A phenylalanine near the start of a target helix sits amid hydrophobic side chains from both chains of an antibody Fv. The target is a helix-turn-helix transcriptional regulator from Limosilactobacillus mucosae. All structures here are modeled, so every effect on binding is a prediction rather than a measurement.

Target: MKRARLRQERLERGMSYQDVANELGISSVYVRKIESGDRNPGFVTALRFGNLFGVGAKELFPDIFLQAYDTKRTKKGEKNGKR

Starting Fv: VH: QVQLPESGPRLVKPSETLSLTCSVSGESISNDEDQWTWIRQHPGKGLEWIGNINNDGTTVYSPSLKTRLTISIDTSKNQFYLRLNSATAADTAVYYCARVGEIPFLGGIDTDAMDVWGQGTTVTVSS VL: DIVMTQSPLSLPVTPGEPASISCRSSQSLLSILGILVLDWYLQKPGQSPQLLIYLASNRLSGVPDRFSGSGSGTYFTLKISRVEAEDVGVYYCMQNLQFPPTFGQGTKVEIK

Co-folded model of the target and the binder:
Amino acid sequence: MKRARLRQERLERGMSYQDVANELGISSVYVRKIESGDRNPGFVTALRFGNLFGVGAKELFPDIFLQAYDTKRTKKGEKNGKR
Amino acid sequence: QVQLPESGPRLVKPSETLSLTCSVSGESISNDEDQWTWIRQHPGKGLEWIGNINNDGTTVYSPSLKTRLTISIDTSKNQFYLRLNSATAADTAVYYCARVGEIPFLGGIDTDAMDVWGQGTTVTVSS
Amino acid sequence: DIVMTQSPLSLPVTPGEPASISCRSSQSLLSILGILVLDWYLQKPGQSPQLLIYLASNRLSGVPDRFSGSGSGTYFTLKISRVEAEDVGVYYCMQNLQFPPTFGQGTKVEIK
């Protein structure tokens, strides 16, 4: 489950999708789709999830931010490697 | 292309309710990714965010206006609305509606920004 | 609320010359991911505001490359390398790190 931490933090607080939606100013359907991985949050929305749960966005959204980090590392390595 | 014309009375008497409509065209407001926004522009003070609403009616309001403010949505009409009770001269402004949409940022993620604005409508609160 | 302060409030320019607008925030706009959460808007005369730069340094599609944004922590700059007549208007910075989003008071750029 690529966003298991997101689900875990919500359930540990006893929050519904609507409860999260109210805190973040987004729709409850969007919260559900973000948690399931059917949709990606925008960057600002991802940060707001992090603030809500007190957990860094990289841990909540590893499929998004670890890929972006890996892309930056790959481009940096390509520059250094001159291949 | 998305358009967001604002409409409503241009003159409001003090203590009465300011009411505006944003009519969205070119996109359904029933989609669950976008947020719909009211912003106002005061003479000499610049821009002020009023609040957001989503397709399911979830709102976030400016703390300074929250006690007088209602934003609502009618997805069947593709419209969302602003009501500001107990109007005063300080509410005189140009009112804009806007979309918080997704803009490409990093590979695999977008950012959220007010990427489409209405043309604005001037509301004067005066006796 | 995060207070945004712009400087200068009025900026007369000569076409072809560079221009620079500053924006200062009352607290850091640096997110935990190392990205500055500040947007720039331009309101041309008689028009609505339009998004110009997002997340401090990213130009919206269609914005000319003479516009560039930069910043650190609490201090941000929008630069126009060679001002053109269509660049006149009021420029606003806006922080979007915390609710409520808040704007600077605007910088009016006009031809002198």

Numbering is sequential along each chain, and binder residues are marked VH or VL. That phenylalanine, target F43, touches VH F105 and I109 and VL L33, I35 and L55. VH D112 hydrogen-bonds to target T45, and VL N96 to target R48. Each mutant is compared with the baseline, the best design so far, which begins as this Fv.

The first mutant combines VH Q to F at position 35 with VL N to Y at position 96. The predicted effect is that binding gets weaker. VH Q35 only grazes target G25 and I26, whereas VL N96 bonds to target R48 through both backbone and side chain. The mutant has no reliable modeled placement, and neither mutation can be blamed alone.

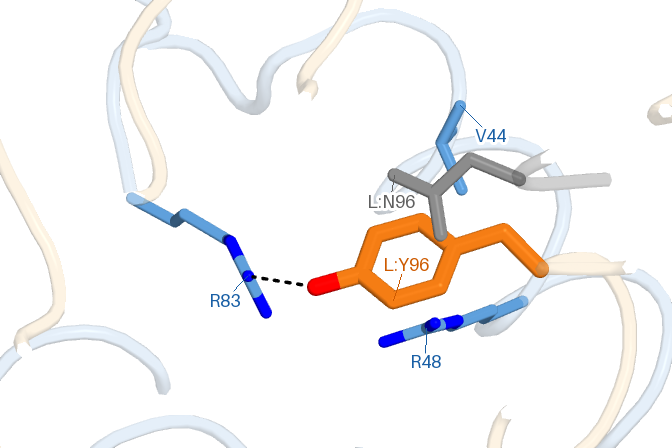
VL N to Y at position 96, with the old side chain gray, the new one orange, and target V44, R48 and R83 blue. In every panel, a dashed line is a polar contact in that particular model; the text follows the consensus of the predictions, so the two can differ.

Introduced together, VH L to E at position 106 and VL N to M at position 96 give a predicted affinity that is about the same. Neither residue at VH 106 holds a lasting contact, and VL M96 keeps only the backbone bond to target R48. The binder shifts, and VH D56 takes over salt bridges to target K33 and R39 from VH D32 and E33. The baseline stands.

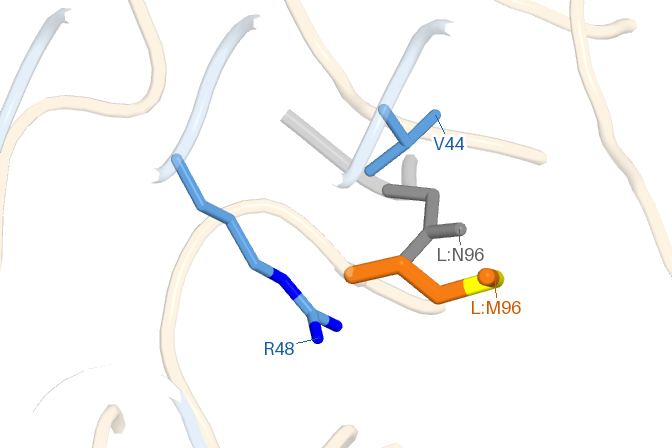
VL N to M at position 96, with target V44 and R48.

With VH I to V at position 109 and VL N to Y at position 96, the binder is expected to bind less readily. VH I109 lies against target F43, I64 and F65, a hydrophobic patch that the smaller valine may fill less well. However, the new contacts are uncertain, and the tyrosine, common to both weakened mutants, could also be responsible.

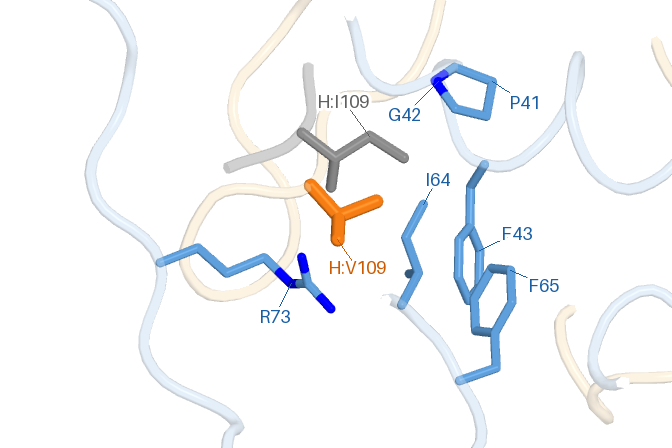
VH I to V at position 109, with target F43, I64 and F65.

Applied to the baseline, VH F to I at position 105 and VL F to M at position 99 strongly disfavor predicted binding. The original rings rest on target F43 and R48, respectively. Flat aromatic faces suit both partners, so their loss is a plausible cause, but the mutant gives no dependable structure and the two effects cannot be separated.

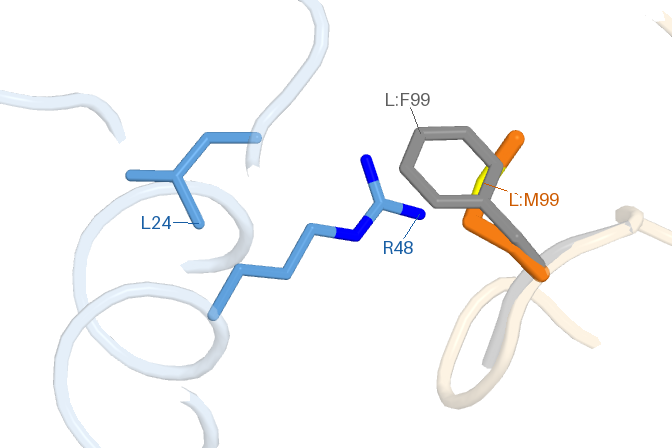
VL F to M at position 99, overlaid on the earlier pose with target L24 and R48.

If the binder takes on VH T to L at position 58, its engagement with the target is expected to be impaired. The threonine hydrogen-bonds to target Q18, which a leucine side chain cannot do. This may explain the loss, although the leucine's placement is unresolved.

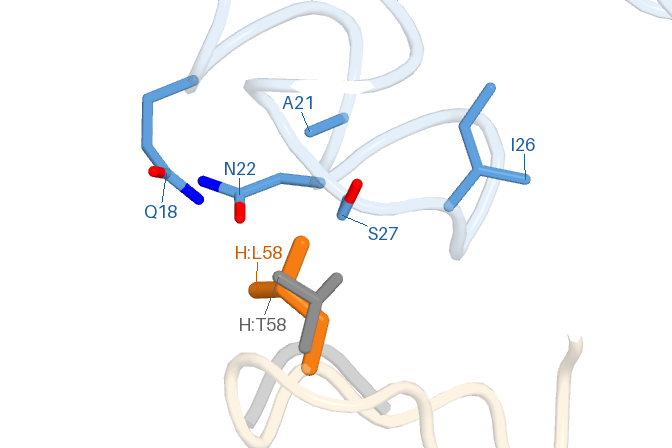
VH T to L at position 58, with target Q18, A21 and N22.

The predicted effect of VL N to V at position 96 is that binding gets weaker. Valine cannot reproduce the side-chain bond to target R48, but the earlier methionine also lacks it. Branching close to the backbone may therefore be the difficulty, though no trustworthy pose confirms this. The starting Fv remains the baseline.

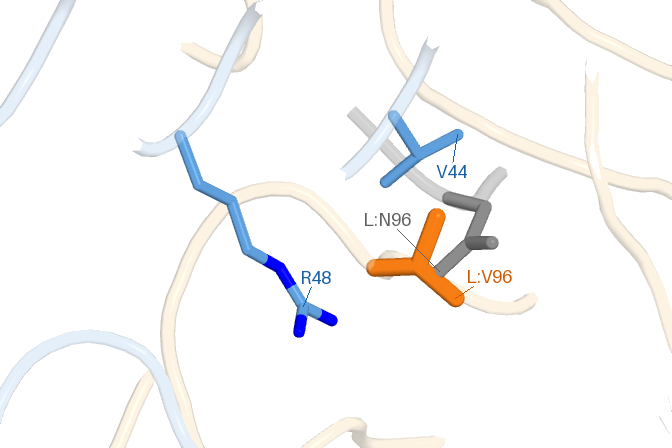
VL N to V at position 96, with target V44 and R48.

Introduced into VL, I to E at position 32 and L to F at position 33 give a predicted affinity that is greatly improved. Where VL I32 merely brushes target L47, the glutamate reaches target G56 and A57 and hydrogen-bonds to the backbone of A57 and K58. Carboxylates are good partners for exposed backbone NH groups. VL F33 meets the same target residues as the leucine (F43, L47, A57, K58 and F65), perhaps filling the space more fully, and VH T58 gains contact with target A21. The credit belongs to the pair, and both mutations enter the baseline.

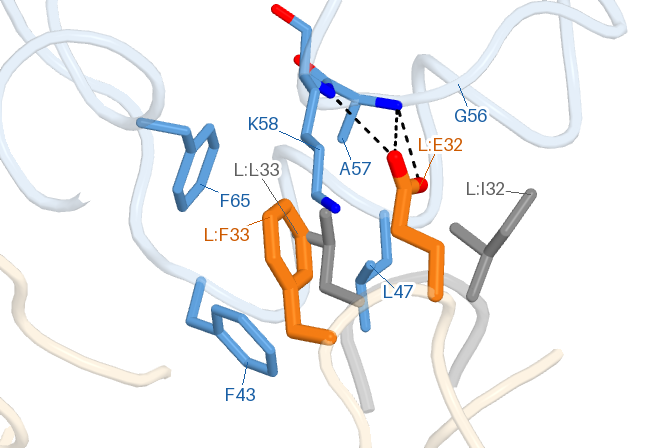
VL I to E at position 32 and L to F at position 33, with target F43, L47, G56, A57, K58 and F65.

With VL F to H at position 33, the binder is predicted to bind far less readily. Histidine retains target A57 and F65 but loses F43, L47 and K58, and contacts elsewhere lapse, including that of VL E32 against target A57. A smaller, polar ring apparently suits this largely hydrophobic pocket poorly.

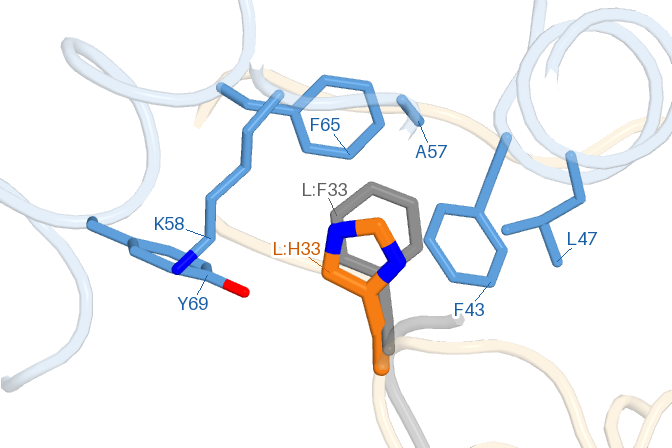
VL F to H at position 33, with target F43, L47, A57, K58 and F65.

Applied together, VH V to T at position 60 and VH D to S at position 112 disfavor binding in the model. VH V60 rests against target G25, which the threonine only skims. VH D112 touches target G42 and V44 and bonds to T45, whereas the shorter serine scarcely reaches V44. The pose also shifts. The lost hydrogen bonds are a reasonable suspect, but neither mutation is isolated.

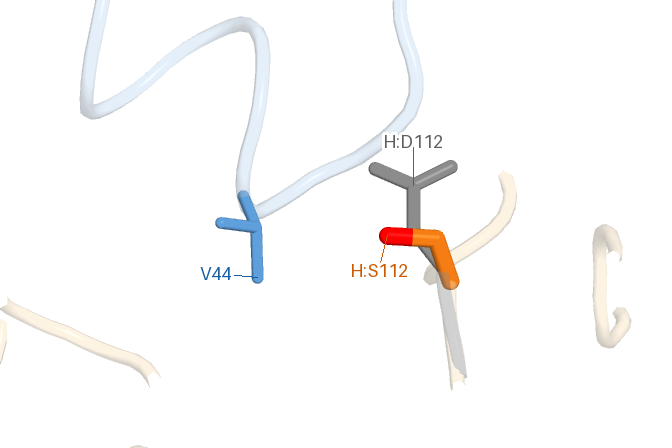
VH D to S at position 112, with target V44.

If the binder takes on VH L to F at position 106, its engagement is predicted to be preserved. Neither side chain contacts the target consistently, so the ring presumably has nothing to add. The baseline keeps leucine.

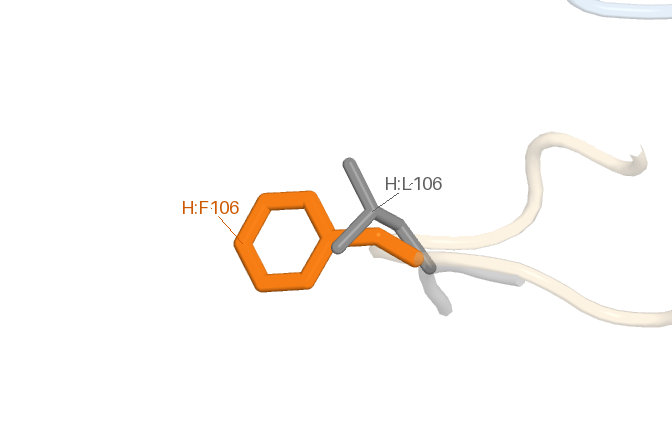
VH L to F at position 106, with no target residue near enough to draw.

The expected effect of VH D to W at position 110 is that binding gets neither stronger nor weaker. The bond to target F43 runs from backbone to backbone and survives the exchange. Tryptophan adds contacts with target G81 and K82, near the chain's end, without evident benefit, and is not retained.

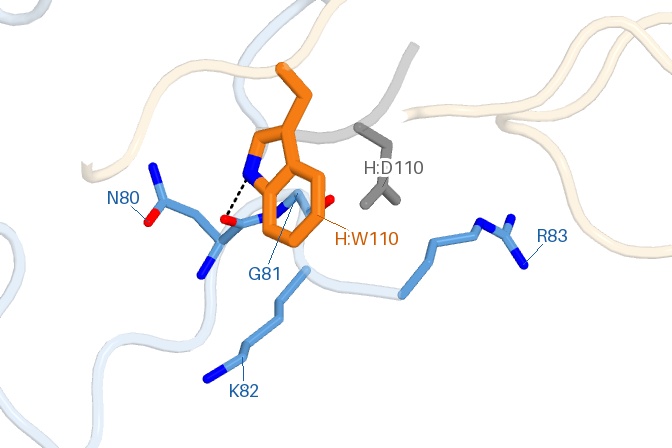
VH D to W at position 110, with target N80, G81, K82 and R83.

Introduced into VH, D to E at position 112 gives an improved computed affinity. Aspartate hydrogen-bonds only to target T45, through that residue's backbone and side chain. Glutamate keeps these bonds and also reaches the backbone of target G42, F43 and V44. Its extra methylene probably lets the carboxylate cap the start of the helix, where NH groups lack partners. This mutant becomes the baseline.

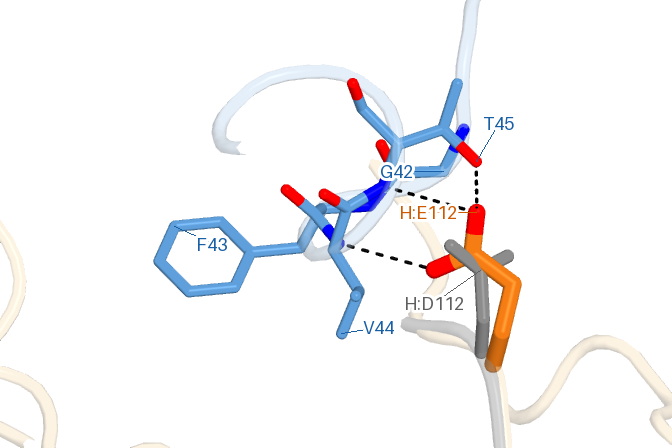
VH D to E at position 112, with target G42, F43, V44 and T45.

Carrying VL F to N at position 33, the binder is expected to bind less readily. Asparagine touches target F43 but gives up L47, A57, K58 and F65. As with histidine, a smaller polar group seems to leave the pocket underfilled, and phenylalanine stays.

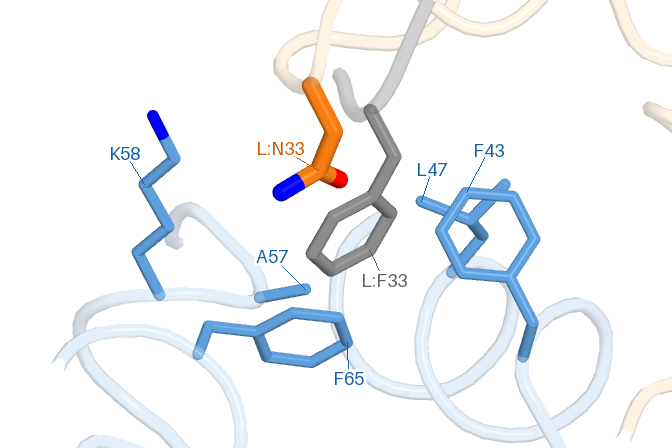
VL F to N at position 33, with target F43, L47, A57, K58 and F65.

Applied alone to the present baseline, VL N to M at position 96 favors predicted binding. The side-chain bond to target R48 disappears while the backbone bond remains. Neighboring VL L97 now touches target L47 and bonds through its backbone to R48, and VL F99 reaches target G25, although VH loses some contact with target I26 and R39. Flexible, unbranched methionine may let the loop settle in a way that valine does not. Its earlier neutral result comes with a second mutation and a different baseline, either of which could mask a gain. It is now carried forward.

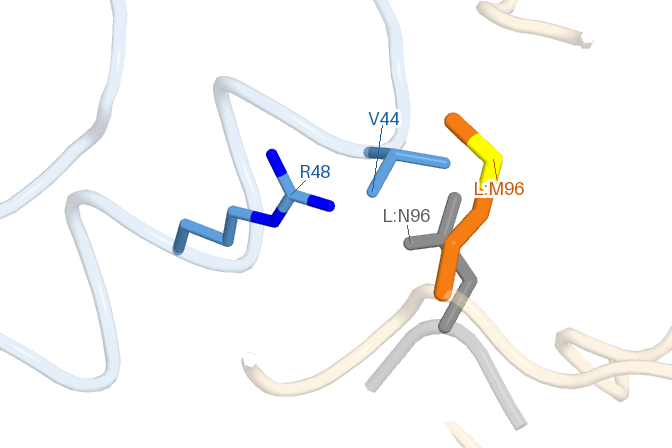
VL N to M at position 96, with target V44 and R48.

If the binder takes on VH D to T at position 110, its engagement is expected to be preserved. The backbone bond to target F43 persists, as it does with tryptophan. VH I109 loses contact with target G42 and F43 at no apparent cost, and the baseline is unchanged.

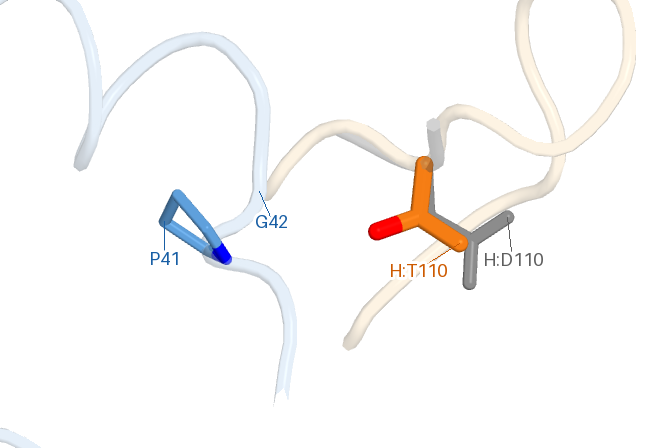
VH D to T at position 110, with target P41 and G42.

VH L to V at position 106 leaves predicted binding about where it is. Valine, like leucine, finds no stable partner on the target, and VH I109 again slips from target G42 and F43. The mutation is not kept.

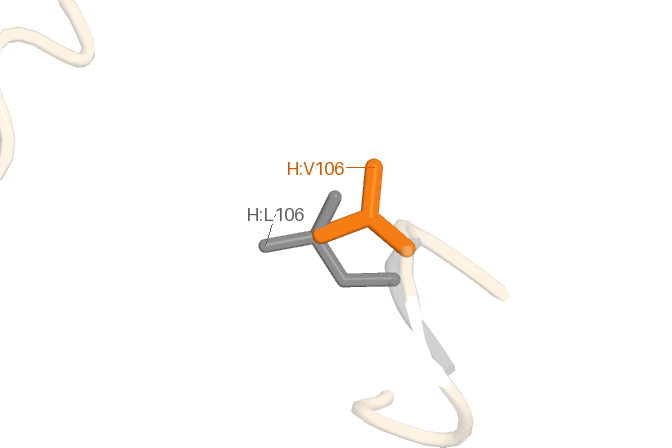
VH L to V at position 106, with no target residue in drawing range.

The best design overall carries VH D to E at position 112 and, in VL, I to E at position 32, L to F at position 33 and N to M at position 96. It is predicted to bind far better than the starting Fv, and its interface is modeled with confidence.

Final Fv: VH: QVQLPESGPRLVKPSETLSLTCSVSGESISNDEDQWTWIRQHPGKGLEWIGNINNDGTTVYSPSLKTRLTISIDTSKNQFYLRLNSATAADTAVYYCARVGEIPFLGGIDTEAMDVWGQGTTVTVSS VL: DIVMTQSPLSLPVTPGEPASISCRSSQSLLSEFGILVLDWYLQKPGQSPQLLIYLASNRLSGVPDRFSGSGSGTYFTLKISRVEAEDVGVYYCMQMLQFPPTFGQGTKVEIK

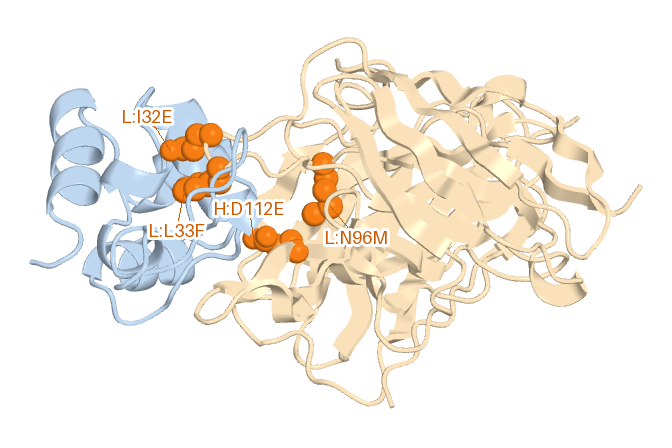
The final complex, with the target pale blue, the binder pale orange, and side chains that differ from the start as orange spheres.

For this target, the predictions favor a hydrophobic center flanked by carboxylates that reach the target backbone. Phenylalanine at VL 33 fills the pocket lined by target F43, L47 and F65, while VH F105 and I109 help enclose F43. Glutamate at VH 112 engages the backbone from target F43 to T45, and glutamate at VL 32, introduced only together with VL F33, engages that of target A57 and K58. Near target R48, the favored arrangement is methionine at VL 96, backbone bonds from VL 96 and 97, and the retained ring of VL F99. At the polar edge, VH T58 bonds to target Q18, and the unmutated VH D32 and E33 pair with target K33 and R39.

The predictions argue against smaller polar residues at VL 33, valine at VL 96 and leucine at VH 58. On the weaker evidence of paired mutations, they also discourage tyrosine at VL 96, shorter side chains at VH 109 and 112, and removal of the rings at VH 105 and VL 99. VH 106, which has no lasting contact, and VH 110, which bonds through its backbone, tolerate the substitutions tried but offer no predicted gain.